# Designing a nanobody against a bacterial anti-sigma factor antagonist

The target is a bacterial anti-sigma factor antagonist, possibly a single domain of it, and the binder is a 113-residue nanobody.

Target sequence: MQMRSFWDQDVYVIELAGKLMGGPDSEGFHSQVKEAVQRGGRNVIVDLRGVDWLNSWGVGLLVSAYTTIKNSGGQLALVGCSPKVMTVFKMTRFDSVFIFADSVTGAVSKF

Starting nanobody: DVQLVESGGGLVQPGGSLRLSCAASESWKHESFTAWYRQGPGEQRELVAVIESGGDILYADSVKGRFTISRDNAKNMVYLLMSNLRPEDTAVYYCNRGIRSPWGQGTQVTVSS

The two are predicted to dock like this:
Amino acid sequence: MQMRSFWDQDVYVIELAGKLMGGPDSEGFHSQVKEAVQRGGRNVIVDLRGVDWLNSWGVGLLVSAYTTIKNSGGQLALVGCSPKVMTVFKMTRFDSVFIFADSVTGAVSKF
Amino acid sequence: DVQLVESGGGLVQPGGSLRLSCAASESWKHESFTAWYRQGPGEQRELVAVIESGGDILYADSVKGRFTISRDNAKNMVYLLMSNLRPEDTAVYYCNRGIRSPWGQGTQVTVSS
């Protein structure tokens, strides 16, 4: 899993690429989410356009981010989910929990 | 053999409490999350509560403040304590962990006045 993150105005964007399957990269992602919250970020976007697959560990990673952000009073949106990725969310019924958008701009409009 | 067995359901009056149990044959360290789901009569299965491996917890808005998910790693158990039960909580309750875990038979909860 490759990751980069940046502020876009008052929105924190975390771009992910490859496969979300857990392992060493999970700690980096958790740290970026906590940093966003600690710096006052209320609106966080996880960009999944570069993600071609995730397993149950990948879902758990996003659940952890969601709970951290929500507990701080913030909102999380997922952008650019492929059909394969969306199928995983539907199988686990997280499709009714997360905010989804096709783009970063689209996600901002839903905050 | 990665089966989850639900138990603890029953018939209760509105305002009552039940504790559901989810028993697993293998250690929780192999799963990123365990979730409770429910399916009412004529309804789709919905997410109720999630506990992920690091301990973070998510509740559906409909049960927040009334239900408590917890786990006992030594016993490979996940629990759902349901309080202040309402007729709309009537459903078959299922636990599941990970994307590839098969669904169990579930445990029936009926809240009837």

The target's site is largely helical, spanning L54 to K70 and V88 to F98, with hydrophobic residues such as W57, V59, V63 and F94 among polar ones. The starting nanobody meets it with framework residues and all three binding loops, CDR1 to CDR3. Numbering is sequential along each chain and follows no antibody scheme.

Every structure and binding verdict here comes from computation, with no experiment behind it. Each mutant is compared with the parent sequence, the best design so far.

1. What do S32L and I99N together do to binding? Predicted binding suffers greatly. In the parent sequence, S32 in CDR1 rests on target W57, while I99 in CDR3 lies against target N55, S56, V88 and T92. The mutant cannot be placed reliably, and neither substitution can be blamed alone.

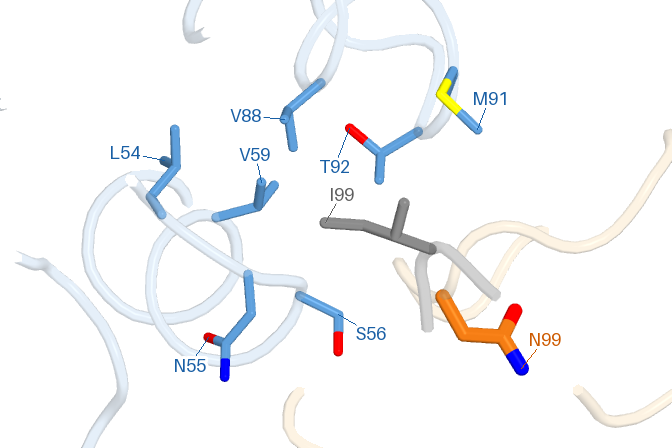
Binder I99N near target N55, S56, V88 and T92, with the old side chain gray, the new one orange and target residues blue. Throughout, dashed lines are the polar contacts of just the one model drawn; some don't hold up in repeat predictions, and the text doesn't count them.

2. Would you estimate that F33L strengthens, weakens or preserves binding? It weakens it sharply, by this prediction. F33 in CDR1 contacts target S56, V59, T92 and F94, and leucine yields no dependable complex. Hydrophobicity alone seems insufficient without the broad ring.

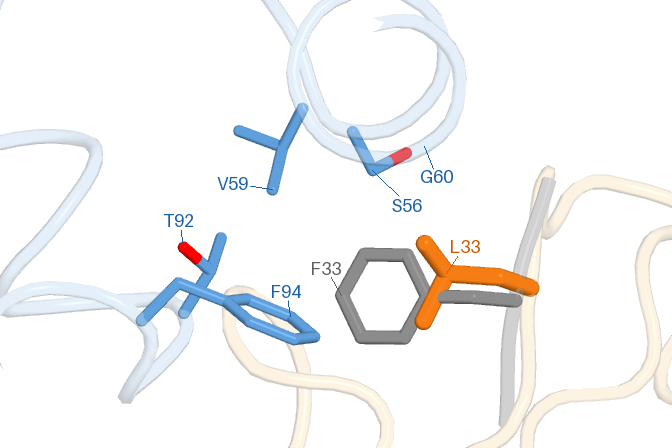
Binder F33L beside target S56, V59, T92 and F94.

3. Does S53L favour or disfavour binding? It is predicted to do neither. S53 in CDR2 only grazes target W57, whereas leucine settles against it. The added contact brings no evident benefit, so serine stays.

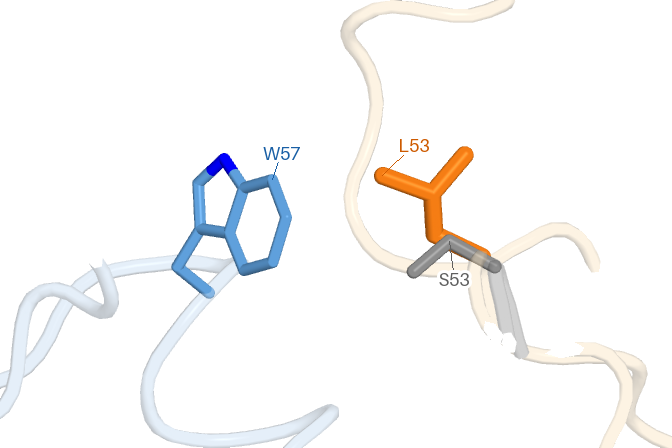
Binder S53L beside target W57.

4. After E52H, does the binder attach better? No, it is expected to attach far less well. E52 in CDR2 lightly brushes target G60 and S64, and the mutant has no trustworthy placement. A rigid ring may fit poorly beside this helix, though such faint contacts explain little.

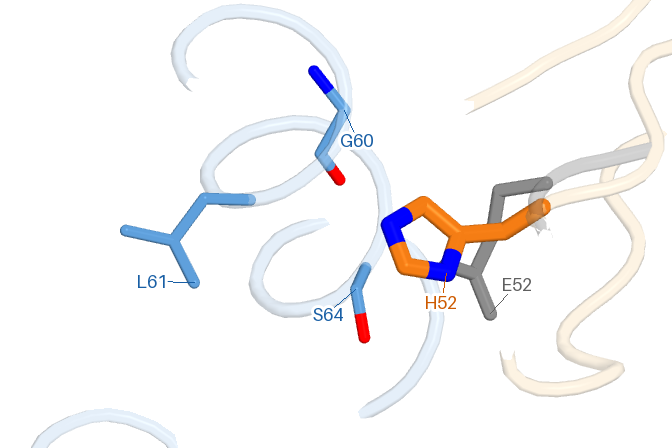
Binder E52H near target G60, L61 and S64.

5. Is the F33S and G98E mutant an improvement? No, it is a large predicted regression, with no convincing bound arrangement. Serine removes the ring lying against target V59 and F94, while glutamate adds bulk and charge where G98 in CDR3 skims target S56. Either could be harmful.

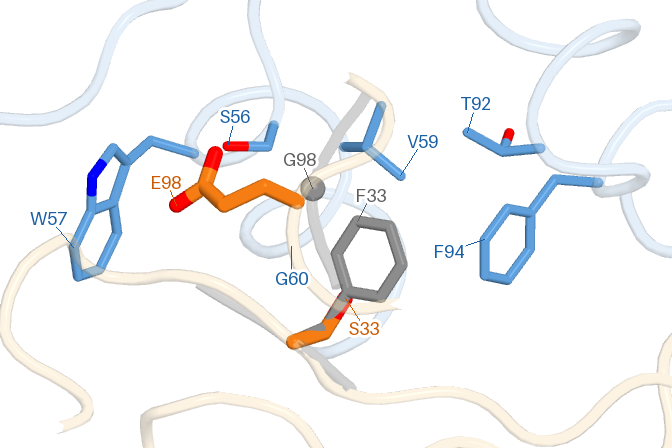
Binder F33S and G98E, laid onto the parent's pose, near target S56, W57, V59 and F94.

6. Does F33I strengthen binding? No, computed binding gets much weaker, and the binder's position becomes uncertain. Like leucine, isoleucine is greasy but probably cannot cover target V59, T92 and F94 as a flat ring does.

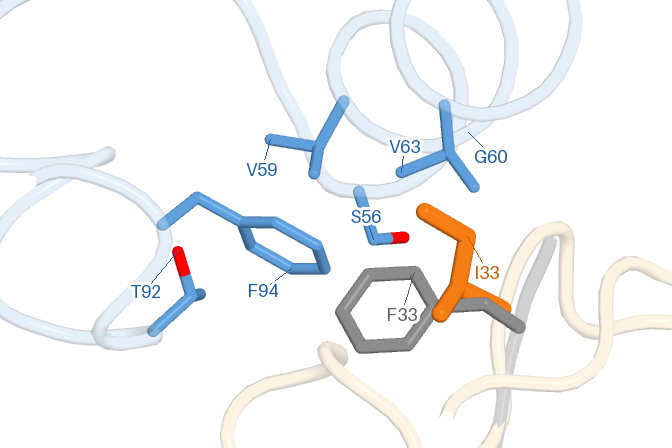
Binder F33I, laid onto the parent's pose, near target V59, V63, T92 and F94.

7. How does S32I affect binding? Unfavourably: modelled binding suffers. A small serine against target W57 becomes a bulky, branched residue. Crowding is plausible, although there is no reliable structure to confirm it.

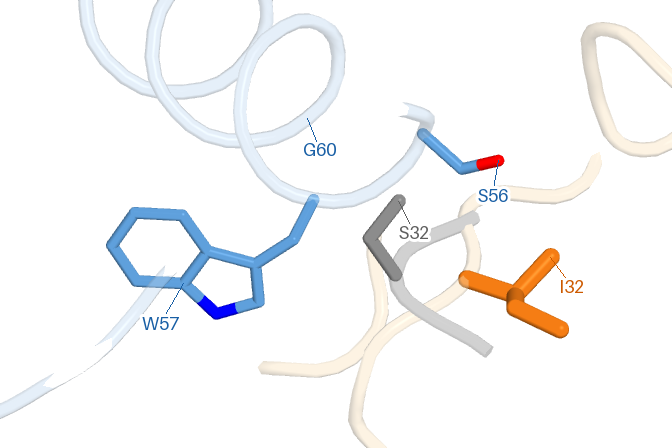
Binder S32I near target S56, W57 and G60.

8. What is your best estimate for I99T: stronger, weaker or preserved binding? Weaker, by this prediction, with no secure placement. Threonine keeps isoleucine's branching but is shorter and more polar, which probably suits the surface of target V88 and T92 less well.

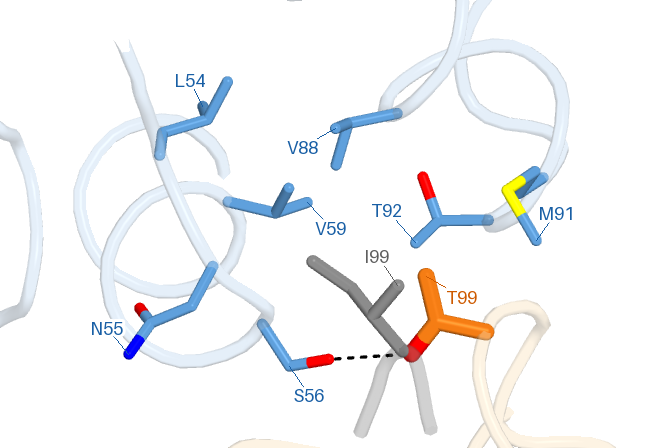
Binder I99T near target N55, S56, V88 and T92.

9. Is binding favoured or disfavoured by I99K? It is strongly disfavoured in the model, and no credible complex emerges. A long, charged lysine seems a poor replacement for compact hydrocarbon against target V88 and T92.

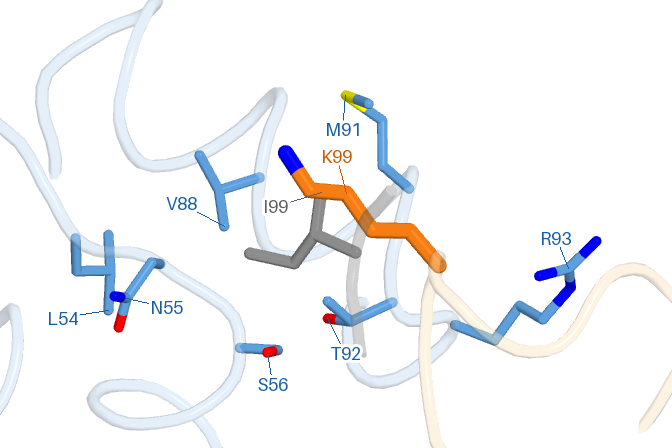
Binder I99K near target V88, M91, T92 and R93.

10. With E31L and D56L, does the binder attach better? No, it is predicted to attach about as before. In CDR2, L56 trades aspartate's hydrogen bonds to target S64 and T67 for packing against both. In CDR1, L31 stays at the fringe of target W57, and binder S32 gains contact with target S56. Gains and losses may cancel, and neither substitution is kept.

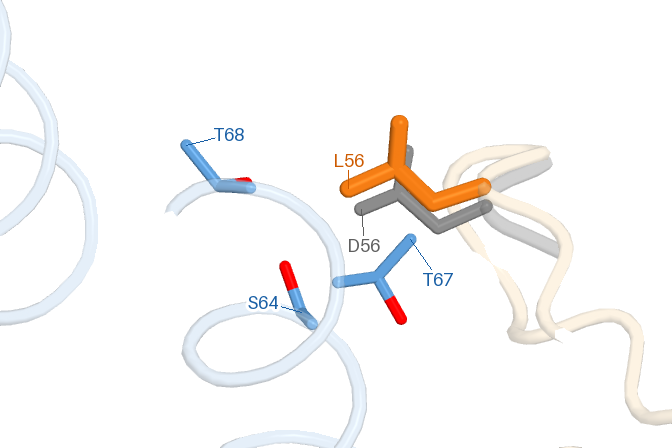
Binder D56L near target S64, T67 and T68.

11. Does L58F represent an improvement? No, a large regression is predicted. L58 in CDR2 leans on target Y66, and the mutant finds no well-defined position. The space may be too tight for an aromatic ring.

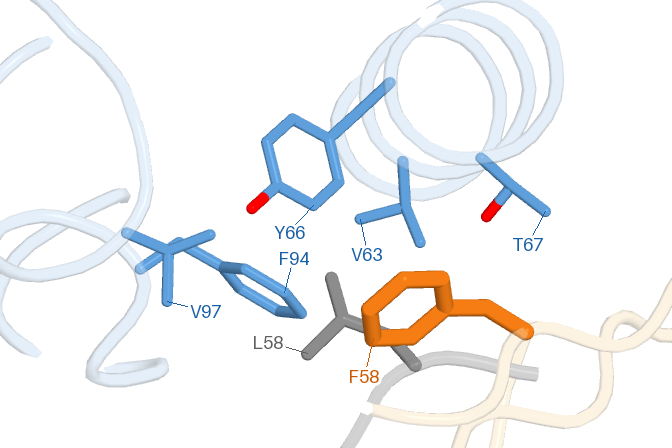
Binder L58F near target V63, Y66, F94 and V97.

12. Does S32A strengthen binding? Yes, it strengthens predicted binding and joins the parent sequence. Alanine keeps the contact with target W57 and adds target S56, to which binder I99 now makes a backbone hydrogen bond. Dropping the hydroxyl may let both loops sit closer.

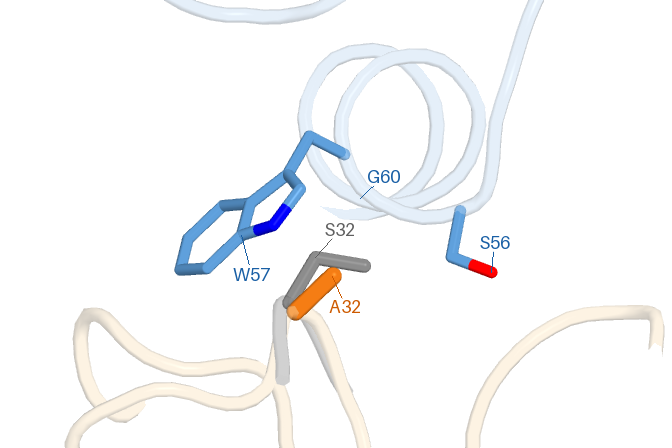
Binder S32A near target S56, W57 and G60.

13. What is the effect of F33M with I99R? Computed binding suffers badly, leaving no dependable placement. Methionine replaces the ring against target S56, V59 and F94, and arginine brings charge to the position facing target V88 and T92. Both resemble earlier setbacks, but their shares cannot be separated.

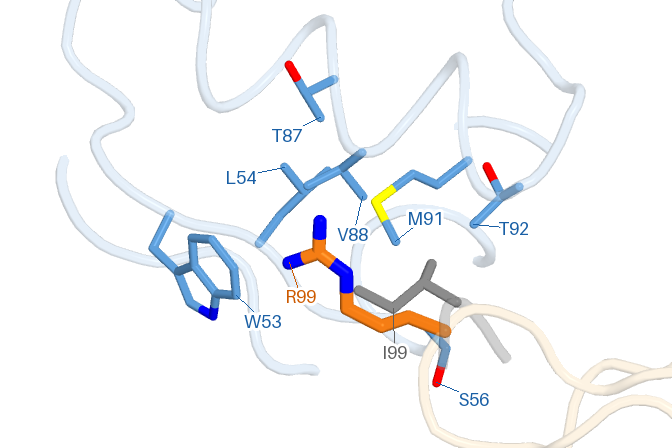
Binder I99R near target S56, V88, M91 and T92.

14. Would E52T with L58N strengthen, weaken or preserve binding? The pair weakens it greatly, by this prediction. In the current parent sequence, E52 contacts target V63, and L58 contacts target V63, Y66 and V97. Shortening one and making the other polar may uncover this hydrophobic patch, though the mutant's contacts are uncertain.

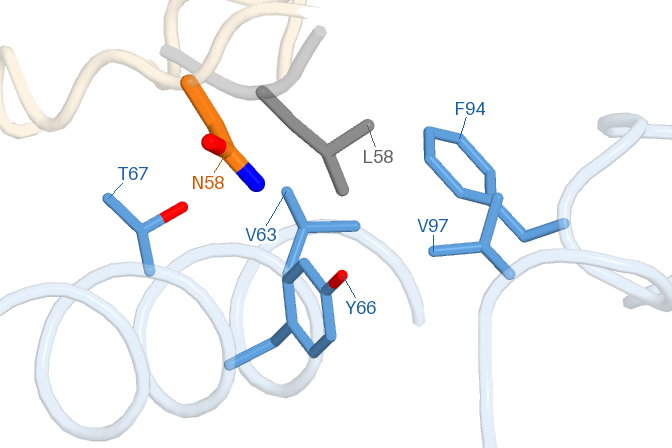
Binder L58N near target V63, Y66, F94 and V97.

15. Do E31F and D56G favour or disfavour binding? They strongly favour it in the model, and both enter the parent sequence. F31, like glutamate, only grazes target W57. G56 gives up the hydrogen bond to target S64 and scarcely meets target V63 and T67. Elsewhere, binder L47 gains target R93 and V97, binder E52 gains target S64, and binder S53 loses its packing with target W57. Glycine may let the binder settle differently, but neither substitution is tested alone.

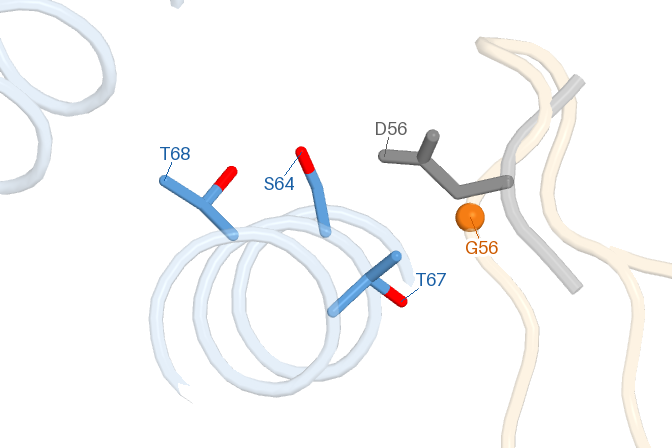
Binder D56G near target S64, T67 and T68.

16. After F31V and G56V, is attachment better? No, the binder is expected to attach less well. V31 remains marginal at target W57, V56 presses on target S64 and T67, and binder S53 regains W57. However, binder L47 loses target R93 and V97, and binder E52 loses target V63. A side chain at binder position 56 may prop these surfaces apart, though F31V could contribute.

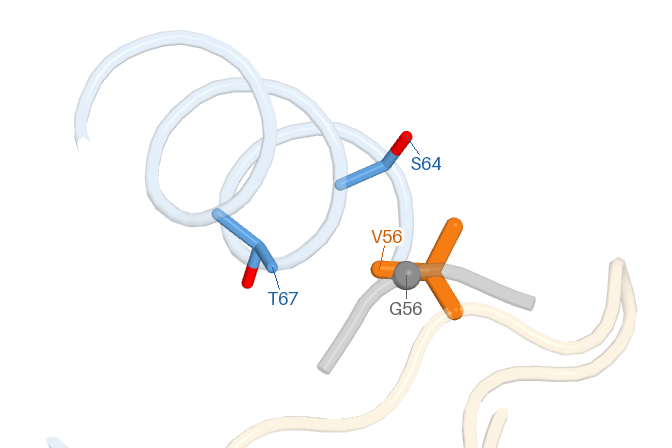
Binder G56V beside target S64 and T67.

17. Is the I57T mutant an improvement? No, predicted binding is neither better nor worse, and isoleucine stays. This CDR2 residue keeps its backbone hydrogen bond to target T67, which may explain why a similarly branched side chain is tolerated.

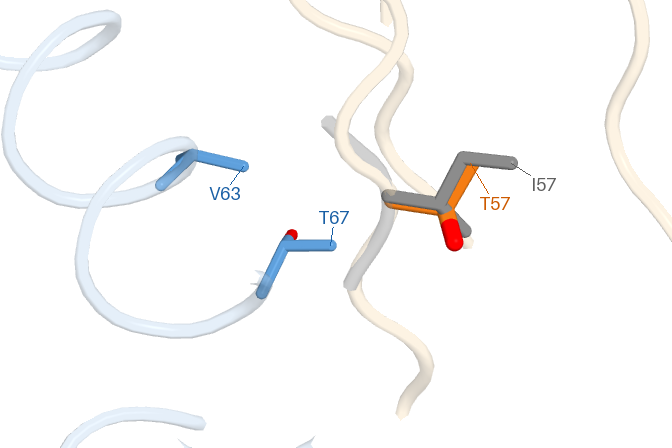
Binder I57T near target V63 and T67.

18. Do A32P and I57T strengthen binding? No, modelled binding gets weaker. P32 still meets target S56 and W57, and T57 still bonds to target T67. Since I57T alone is neutral, proline is the likelier cause, perhaps by constraining CDR1, although the contacts show no loss.

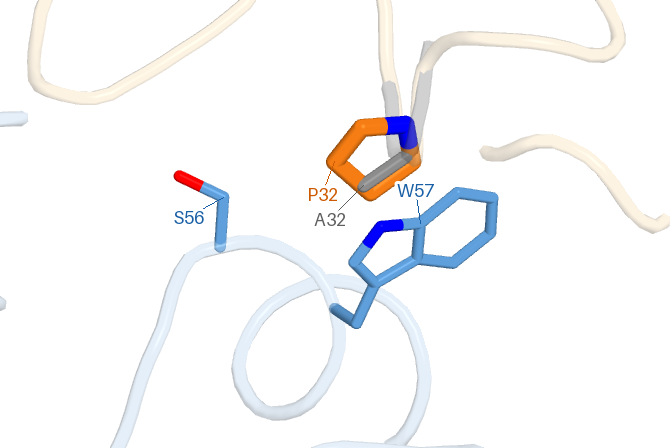
Binder A32P beside target S56 and W57.

19. How would you characterise the effect of I57A? It is unfavourable: predicted binding suffers. The backbone hydrogen bond to target T67 survives, so the contacts do not explain this. Branched isoleucine or threonine may support the shape of CDR2 better than alanine.

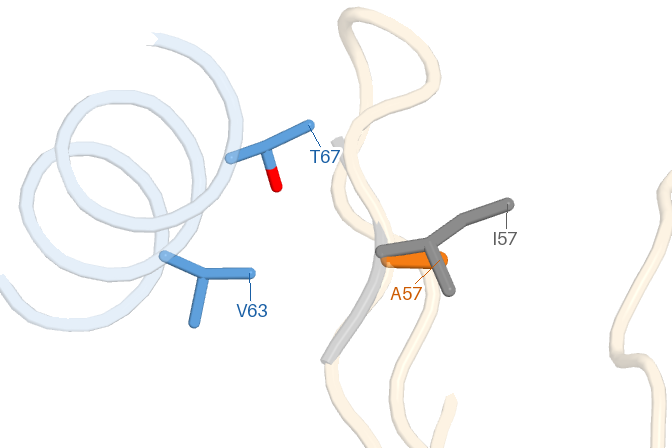
Binder I57A near target V63 and T67.

The best design is mutant 15, which carries E31F, S32A and D56G. It has a confidently modelled interface and is predicted to bind far better than the start.

Final sequence: DVQLVESGGGLVQPGGSLRLSCAASESWKHFAFTAWYRQGPGEQRELVAVIESGGGILYADSVKGRFTISRDNAKNMVYLLMSNLRPEDTAVYYCNRGIRSPWGQGTQVTVSS

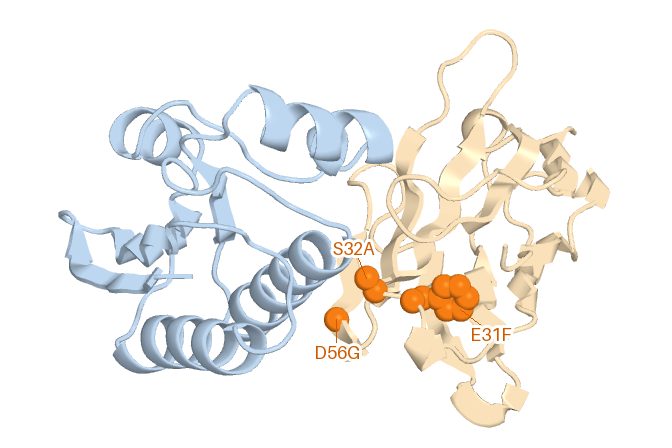
The final complex, with the target pale blue, the binder pale orange and the E31F, S32A and D56G substitutions as orange spheres.

Against this target, the predictions favour well-fitted hydrophobic side chains at three binder positions: aromatic F33 against target V59 and F94, aliphatic L58 against target V63, Y66, V97 and F98, and uncharged I99 against target V88 and T92. Around them, binder L47 and V50 cover target F94, and binder E52 lies along target G60, V63 and S64. Hydrogen bonds involving backbone atoms link binder Y37, R45, I57 and I99 to target T92, R93, T67 and S56, respectively.

The predictions also favour a small alanine at binder position 32, glycine at 56 paired with phenylalanine at 31, and a branched residue at 57. They disfavour bulk or proline at 32, loss of the ring at 33, histidine at 52, phenylalanine at 58, and polar or charged side chains at 99.